# Designing a minibinder against a Paraflavitalea response regulator

The target is a response regulator from Paraflavitalea, possibly a single domain of the full protein. The binder is a helical minibinder of 70 residues.

Target sequence: MQKLILLVDDDQDEFLILNEAVEMAGLPCYCLWANGADRAERLLQHILPDLILIDYNMPVTNGMACLRNIRKMYNLRQVPIVMYSNHINDTTREQARNEGAVCMQKTASIEQLVKHLSILAGEGKAISNFA

Starting binder sequence: SEYEFLKEKIAELMEEMKKKGKGADHLKIIRRLLKALAIWSKAGDEEDRELLKEIMMQMMKQLKKRLERQ

A model of the two together, with the target as the first chain:
């Protein structure tokens, strides 16, 4: 069945890249974009996605703060969250893990993005394999 | 009204799904659209209403593309 992916990123180009990858691969996913953490948090009061991707480097409210805020929302506790960033290190991974999320490195390659998304969208336990 | 406009757009997509025999493939996204419309109609905050409308438009645009790709 079709899955709903929410991308939280202040860069619209990242949304266009994600959506193109989903369409090229024929993945059973619909992509939504929230421009920044504040809009994402407002949207999540009303919409329940199947997967949330959060960019780490966002102005005003960064991705880690966004992750912590979302995890306070009871109805979202079971929704997989992936920190989707260009800069992933041991500190970032530990912080995400403490909030029940995993990290995924952004890539310039559409092919690699499709590979990662296929794993996340196609398998119920795929999120744990990235931990 | 804006509600009737959004409802009509969703209905048009549902009709196109039926004509192309793709109803089962996209039923979940239609249910999400209808739920979003219901929430939008009851939202008191204009910022929330605008955000929900944007999200509905994003979902409808993607569904339209998928239906055109026979």
């Amino acid at each position: 069945m079709q899955k709903l992916i929410l991308l939280v990123d202040d860069d619209q180009d990242e949304f266009l890249i994600l959506n193109e990858a989903v369409e090229m691969a024929g993945l059973p996913c619909y992509c939504l974009w929230a421009n920044g953490a504040d809009r994402a948090e407002r949207l999540l009061q009303h919409i329940l996605p199947d997967l949330i991707l959060i960019d780490y480097n966002m102005p005003v409210t960064n991705g880690m703060a966004c992750l912590r805020n979302i995890r306070k929302m009871y109805n979202l506790r079971q929704v997989p969250i992936v920190m989707y960033s260009n800069h992933i290190n041991d500190t970032t991974r530990e912080q995400a893990r403490n909030e029940g999320a995993v990290c995924m490195q952004k890539t310039a390659s559409i092919e690699q993005l499709v590979k990662h998304l296929s794993i996340l969208a196609g398998e119920g336990k795929a999120i744990s394999n990235f931990a | 009204s804006e509600y009737e406009f959004l409802k009509e757009k969703i209905a048009e997509l549902m009709e196109e799904m039926k004509k192309k025999g793709k109803g089962a493939d996209h039923l979940k996204i239609i249910r999400r659209l209808l739920k979003a419309l219901a929430i939008w109609s009851k939202a008191g905050d204009e910022e929330d209403r605008e955000l929900l409308k944007e999200i509905m438009m994003q979902m409808m645009k993607q569904l339209k593309k998928r239906l055109e790709r026979q």

The site on the target combines a strand surface (L4 and C29 through W33) with a helix carrying R39, R42, L43 and H46, followed by I47 in a loop. The acidic E23 and D50 lie at its edges. The binder meets this surface mainly with its second and third helices.

All structures and outcomes here are computed by comparing modelled interfaces, and none is measured. Each design is compared with the parent sequence, meaning the best one so far. Replacements always refer to the binder.

## 1. E54P/R66Q

At first pass, E54P/R66Q is predicted to hurt binding severely. In the parent, binder E54 forms a salt bridge with target R39, while R66 lies against target Y30 and hydrogen bonds to the backbone of target C29. The variant cannot be placed reliably on the target. Proline lacks a backbone NH and may disrupt helix 3, though either replacement could contribute.

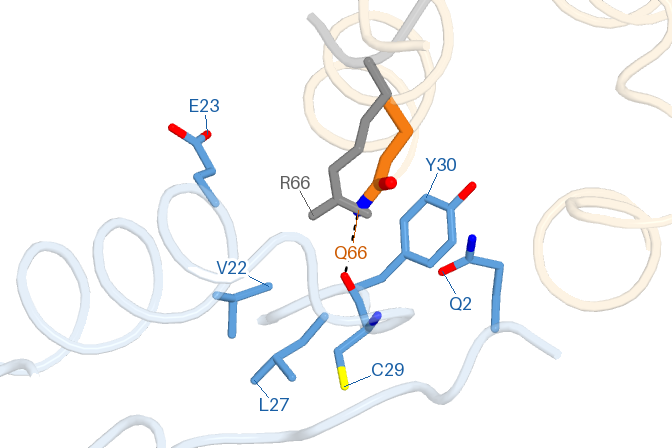
Binder replacement R66Q near target E23, C29 and Y30, with the old side chain gray, the new one orange and target residues blue. In every panel, a dashed line is a polar contact in that particular model; some don't hold up in repeat predictions, and the text doesn't count them.

## 2. K28T/E47K

Introduced into the binder, K28T/E47K improves the predicted affinity. In helix 2, position 28 gives up a salt bridge with target D50 and a hydrogen bond to the target Q2 backbone, and now only grazes the target's M1 and Q2. In helix 3, K47 puts a positive charge beside target R42, where glutamate made a salt bridge. Binder R66 takes over from K65 in pairing with target E23. These contacts do not explain the gain. This design becomes the parent.

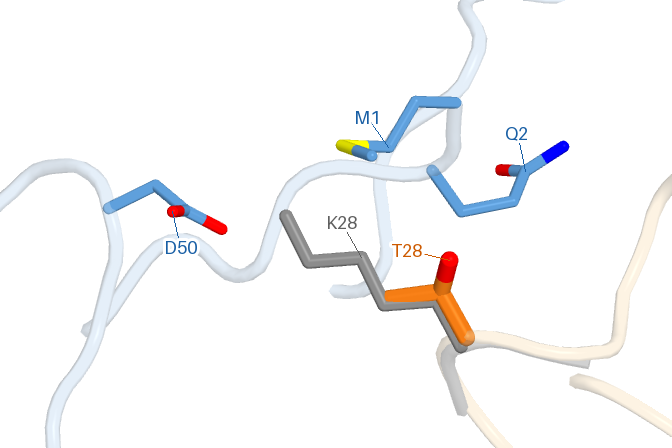
Binder replacement K28T with target M1, Q2 and D50.

## 3. R31E/L51I/K65R

Compared with the parent sequence, R31E/L51I/K65R binds more strongly in the model. Position 31 has no lasting target contact before or after. Position 51 still touches target R39 but trades target R42 for L43, a natural partner for isoleucine. R65 reaches target E23 with a salt bridge that the parent's lysine lacks. No replacement can be credited alone, and all three are carried forward.

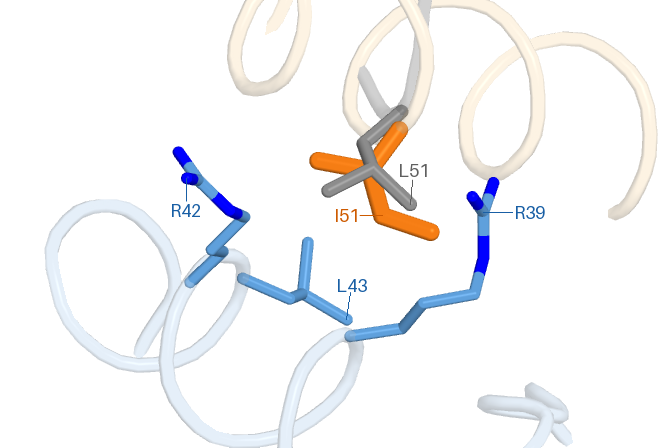
Binder replacement L51I with target R39, R42 and L43.

## 4. I29F/D48Y

The computed verdict on I29F/D48Y is detrimental. F29 keeps the contact with target Y30 and adds target L4. Y48 still hydrogen bonds to target H46, but being neutral, it cannot keep the aspartate's salt bridge with target R42. Binder L52 also loses the target's H46 and I47. The added aromatic surface apparently does not make up for these losses.

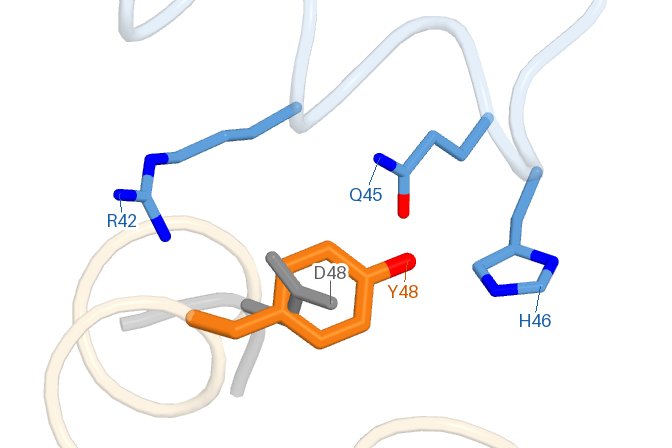
Binder replacement D48Y with target R42, Q45 and H46.

## 5. L63M/R65M

With L63M/R65M, predicted binding comes out about equal to that of the parent, which is retained. Methionine at 63 rests on target Y30 as leucine does. M65 loses the salt bridge with target E23, which suggests that this pairing is dispensable, perhaps because binder R69 also serves that glutamate.

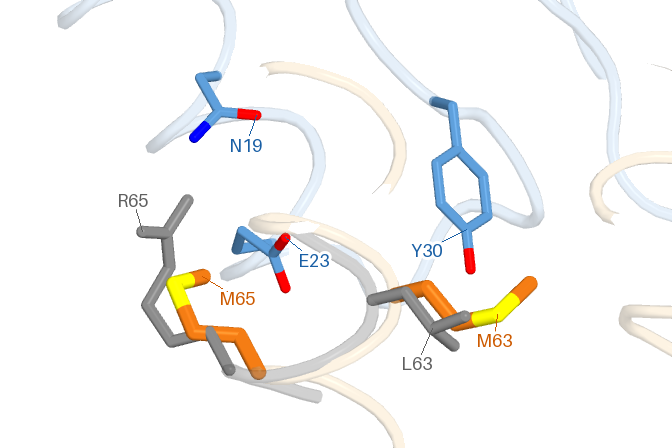
Binder replacements L63M and R65M with target N19, E23 and Y30.

## 6. L52T/I55E

Against the parent sequence, L52T/I55E loses on predicted affinity. Binder L52 covers target H46 and I47, whereas the shorter threonine only brushes H46. E55 occupies the isoleucine's place against target L32 and L43, where a carboxylate probably pays for shedding water without finding a partner. Binder D48 also loses its hold on target H46.

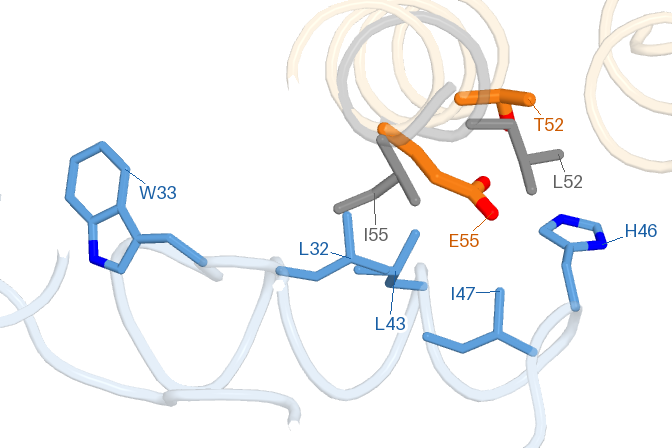
Binder replacements I55E and L52T with target L32, L43, H46 and I47.

## 7. I39M/I51F/L63M

I39M/I51F/L63M appears, in the model, to hurt binding greatly. M39 and M63 keep their predecessors' partners, target H46 and Y30 respectively. F51 adds target R42 to its contacts with R39 and L43, but binder D48 comes away from target H46, and L52 from target I47. Since L63M is tolerated in design 5, suspicion falls on the other two. The bulky ring may crowd the target helix.

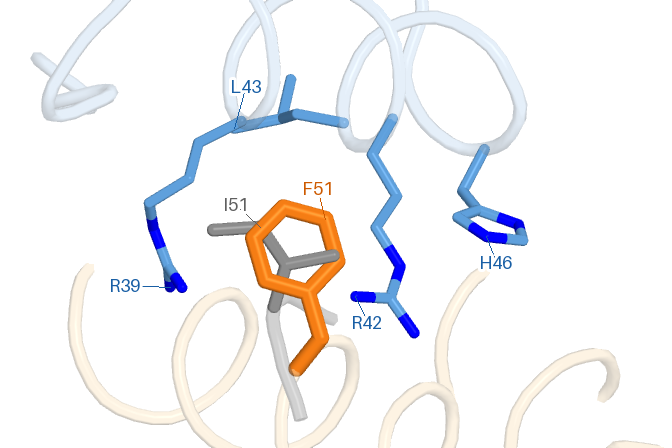
Binder replacement I51F with target R39, R42, L43 and H46.

## 8. D48L/Q58R

Bringing in D48L/Q58R leaves the predicted affinity badly compromised. In the parent, binder D48 engages target R42 and H46, and Q58 hydrogen bonds to the backbone of target W33. No dependable bound structure emerges for the variant. Leucine can make neither of the aspartate's polar interactions, and arginine adds positive charge near an already basic helix, so both are plausible causes.

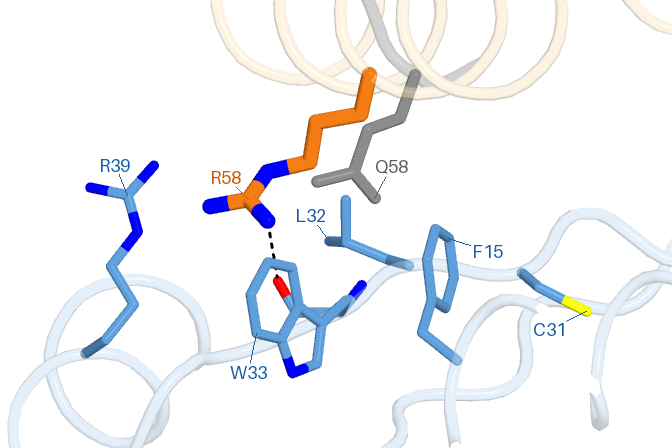
Binder replacement Q58R with target C31, L32, W33 and R39.

## 9. E54L/L63A/R66E

Relative to the parent, E54L/L63A/R66E is predicted to be much weaker. Its position on the target is uncertain, so only the old contacts can guide us. L54 cannot form the salt bridge with target R39, and A63 offers little surface to target Y30. E66 replaces the arginine that bonds to the target C29 backbone and may also repel target E23.

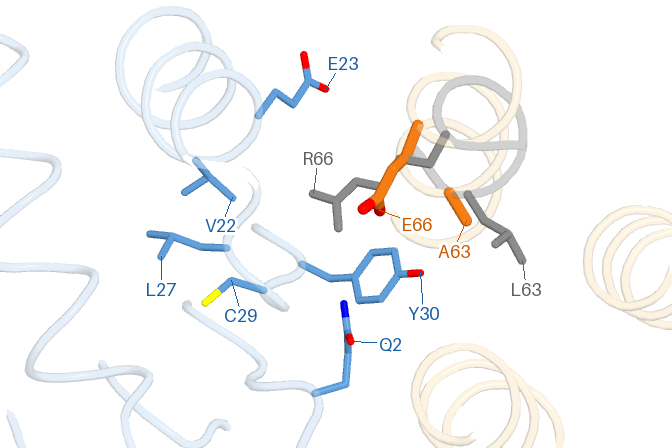
Binder replacements R66E and L63A with target E23, C29 and Y30.

## 10. R32L/E50R/Q58W

For R32L/E50R/Q58W, the modelled effect is detrimental. Binder R32 touches target L4, hydrogen bonds to the target L48 backbone and pairs with target D50. Leucine keeps L4 and adds target I47 but loses both polar links, a likely cost. Position 50 goes from grazing target R39 to no stable contact. W58 reaches target F15 and N19 and bonds to the target backbone at C31 instead of W33, while binder Q62 loses its own bond to C31.

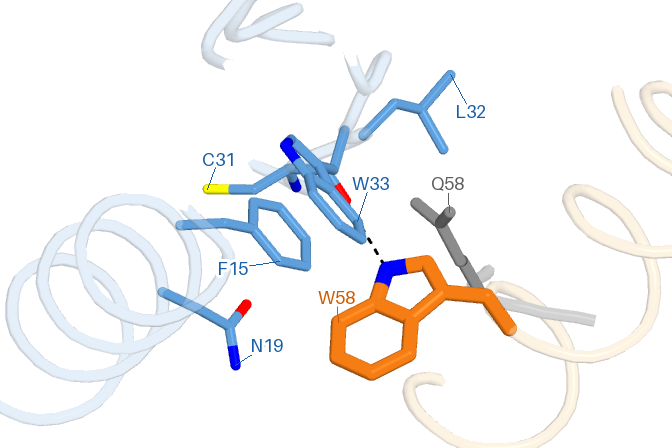
Binder replacement Q58W with target F15, N19, C31 and W33.

## 11. I29F/L63K

With I29F/L63K, computed binding comes out weaker than for the parent. Both positions still touch target Y30, and K63 adds a hydrogen bond to it. However, binder H26 loses that tyrosine entirely, and R32 loses its bond to the target L48 backbone. The new side chains may disturb the fit around Y30. I29F also appears in design 4, but is never tested alone.

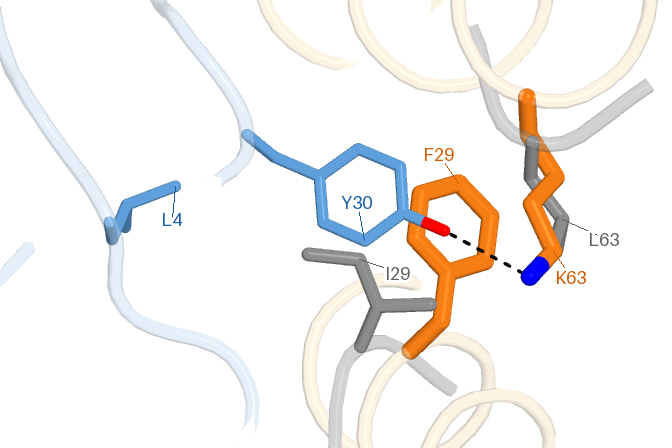
Binder replacements I29F and L63K with target L4 and Y30.

## 12. D48S/R69M

Set against the parent, D48S/R69M loses on expected affinity. Serine preserves the hydrogen bond and packing with target H46 but not the salt bridge to target R42. M69 only skims target E23, with which arginine forms a salt bridge. Together with designs 4 and 8, this suggests that the charge at position 48 matters, although the loss at 69 may share the blame.

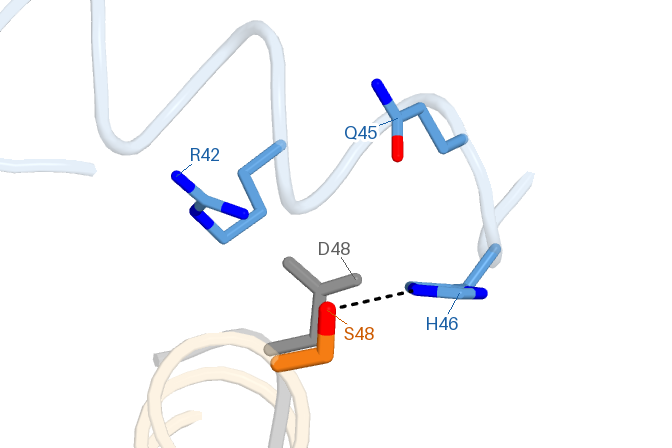
Binder replacement D48S with target R42, Q45 and H46.

## 13. T28F/I29M

On prediction, T28F/I29M seems neutral for binding, and the parent stays. Where threonine hardly reaches the target, F28 spreads over target Q2, K3, L4 and Y30. M29 keeps the contact with Y30, but binder H26 and L63 no longer pack against that ring. The new packing may simply displace the old.

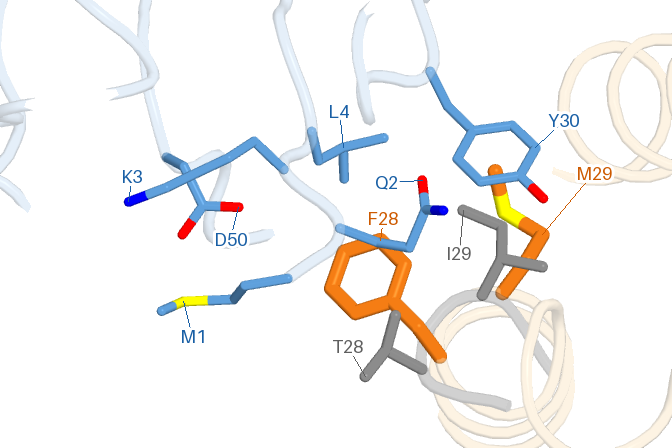
Binder replacements T28F and I29M with target Q2, K3, L4 and Y30.

## 14. H26W/I51K

Once H26W/I51K is introduced, the predicted affinity is severely compromised. In the parent, binder H26 hydrogen bonds to target Y30 and rests against it, while I51 lies on target R39 and L43. The variant has no trustworthy binding mode. Tryptophan may be too large for its place, and lysine brings a positive charge toward the target's R39 and R42.

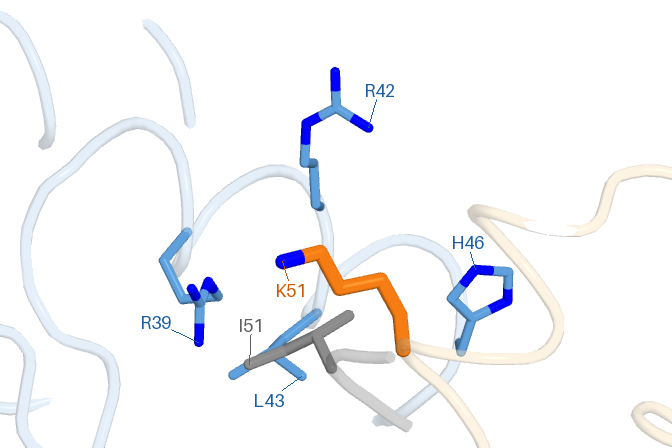
Binder replacement I51K with target R39, R42, L43 and H46.

## 15. A36M/A43V

Next to the parent sequence, A36M/A43V is predicted to be stronger. In helix 2, A36 scarcely reaches target I47, whereas the longer methionine packs against it. In the following loop, V43 meets target H46, which alanine does not steadily touch. Binder L52 gives up target I47, and M59 gains target L32. The likely benefit is added nonpolar coverage with the salt bridges intact. Both replacements enter the parent.

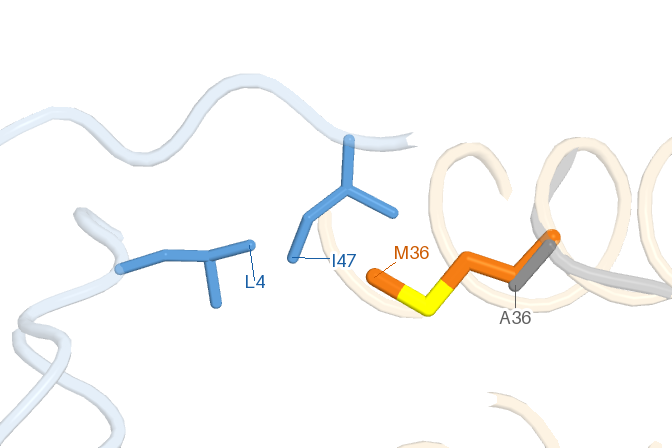
Binder replacement A36M with target L4 and I47.

## 16. I51K/L52N/E54L

The predicted verdict on I51K/L52N/E54L is detrimental. K51 leaves target R39 and L43 and hydrogen bonds to the target W33 backbone. N52 loses the leucine's contact with target H46, and L54 loses the salt bridge with target R39. All three release the same target helix, which probably accounts for the decline.

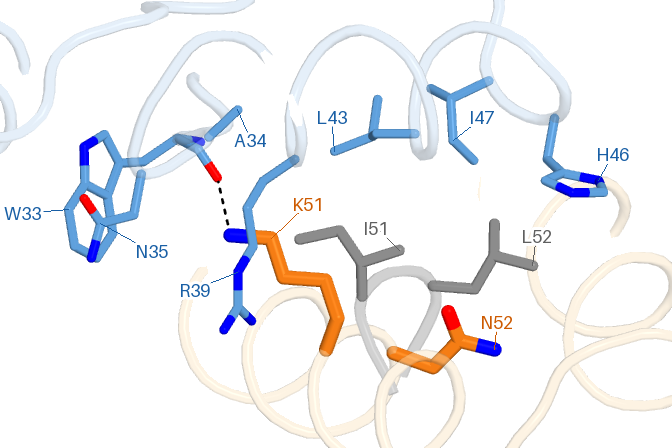
Binder replacements I51K and L52N with target W33, R39, L43 and H46.

## 17. R32D/I55L/R69Q

With R32D/I55L/R69Q, modelled binding comes out weaker than for the parent. D32 abandons the target's L4, L48 and D50 and instead bonds to target Y30. L55 preserves the packing on target L32 and L43, and Q69 reduces the salt bridge with target E23 to a hydrogen bond. As in design 10, losing R32 is a plausible cause, here with an acid placed near the acidic D50.

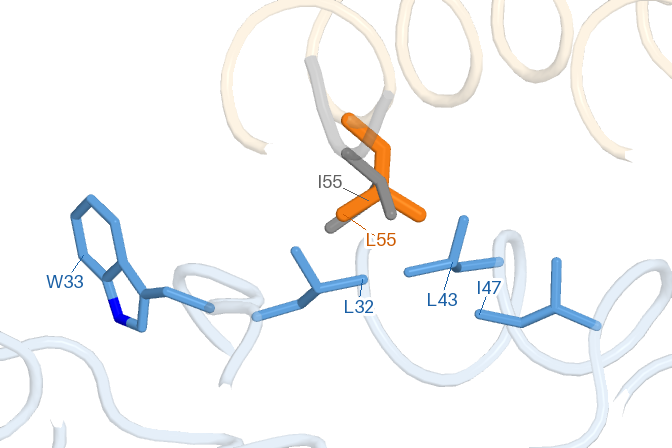
Binder replacement I55L with target L32, W33, L43 and I47.

## What the target asks of a binder

The best sequence is design 15, which carries K28T/R31E/A36M/A43V/E47K/L51I/K65R and is predicted to bind far better than the starting binder, with a confidently modelled interface.

Final binder sequence: SEYEFLKEKIAELMEEMKKKGKGADHLTIIERLLKMLAIWSKVGDEKDREILKEIMMQMMKQLKRRLERQ

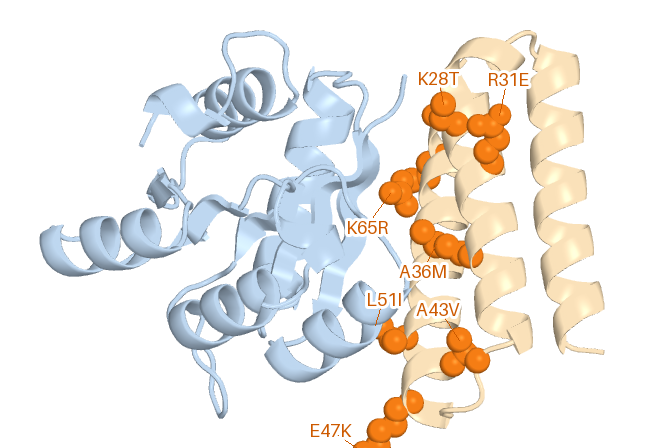
The final complex, with the target pale blue, the binder pale orange and side chains that differ from the start as orange spheres.

Because the replacements come in groups, preferences at single positions are inferences. The predictions favor aliphatic side chains at binder positions 51, 52 and 55, covering target L32, L43 and H46, extended by M36 and V43 toward target I47 and H46. Target Y30 is best served by binder H26 and R66, with moderately sized nonpolar residues at 29 and 63.

Around this packing, the predictions favor acids at binder 48 and 54, facing target R42 and R39, and arginines at 32 and 69, facing target D50 and E23. Binder Q58 and Q62 supply hydrogen bonds to the backbone of the target strand. Positions 28, 47 and 65 appear able to do without their salt bridges.

The predictions argue against proline within helix 3, charged or small polar residues at 51, 52 and 55, and removing the charge at 32, 48 or 54. No design that adds an aromatic side chain improves on its parent, so on this surface the predictions favor modest aliphatic extensions that leave the polar contacts in place.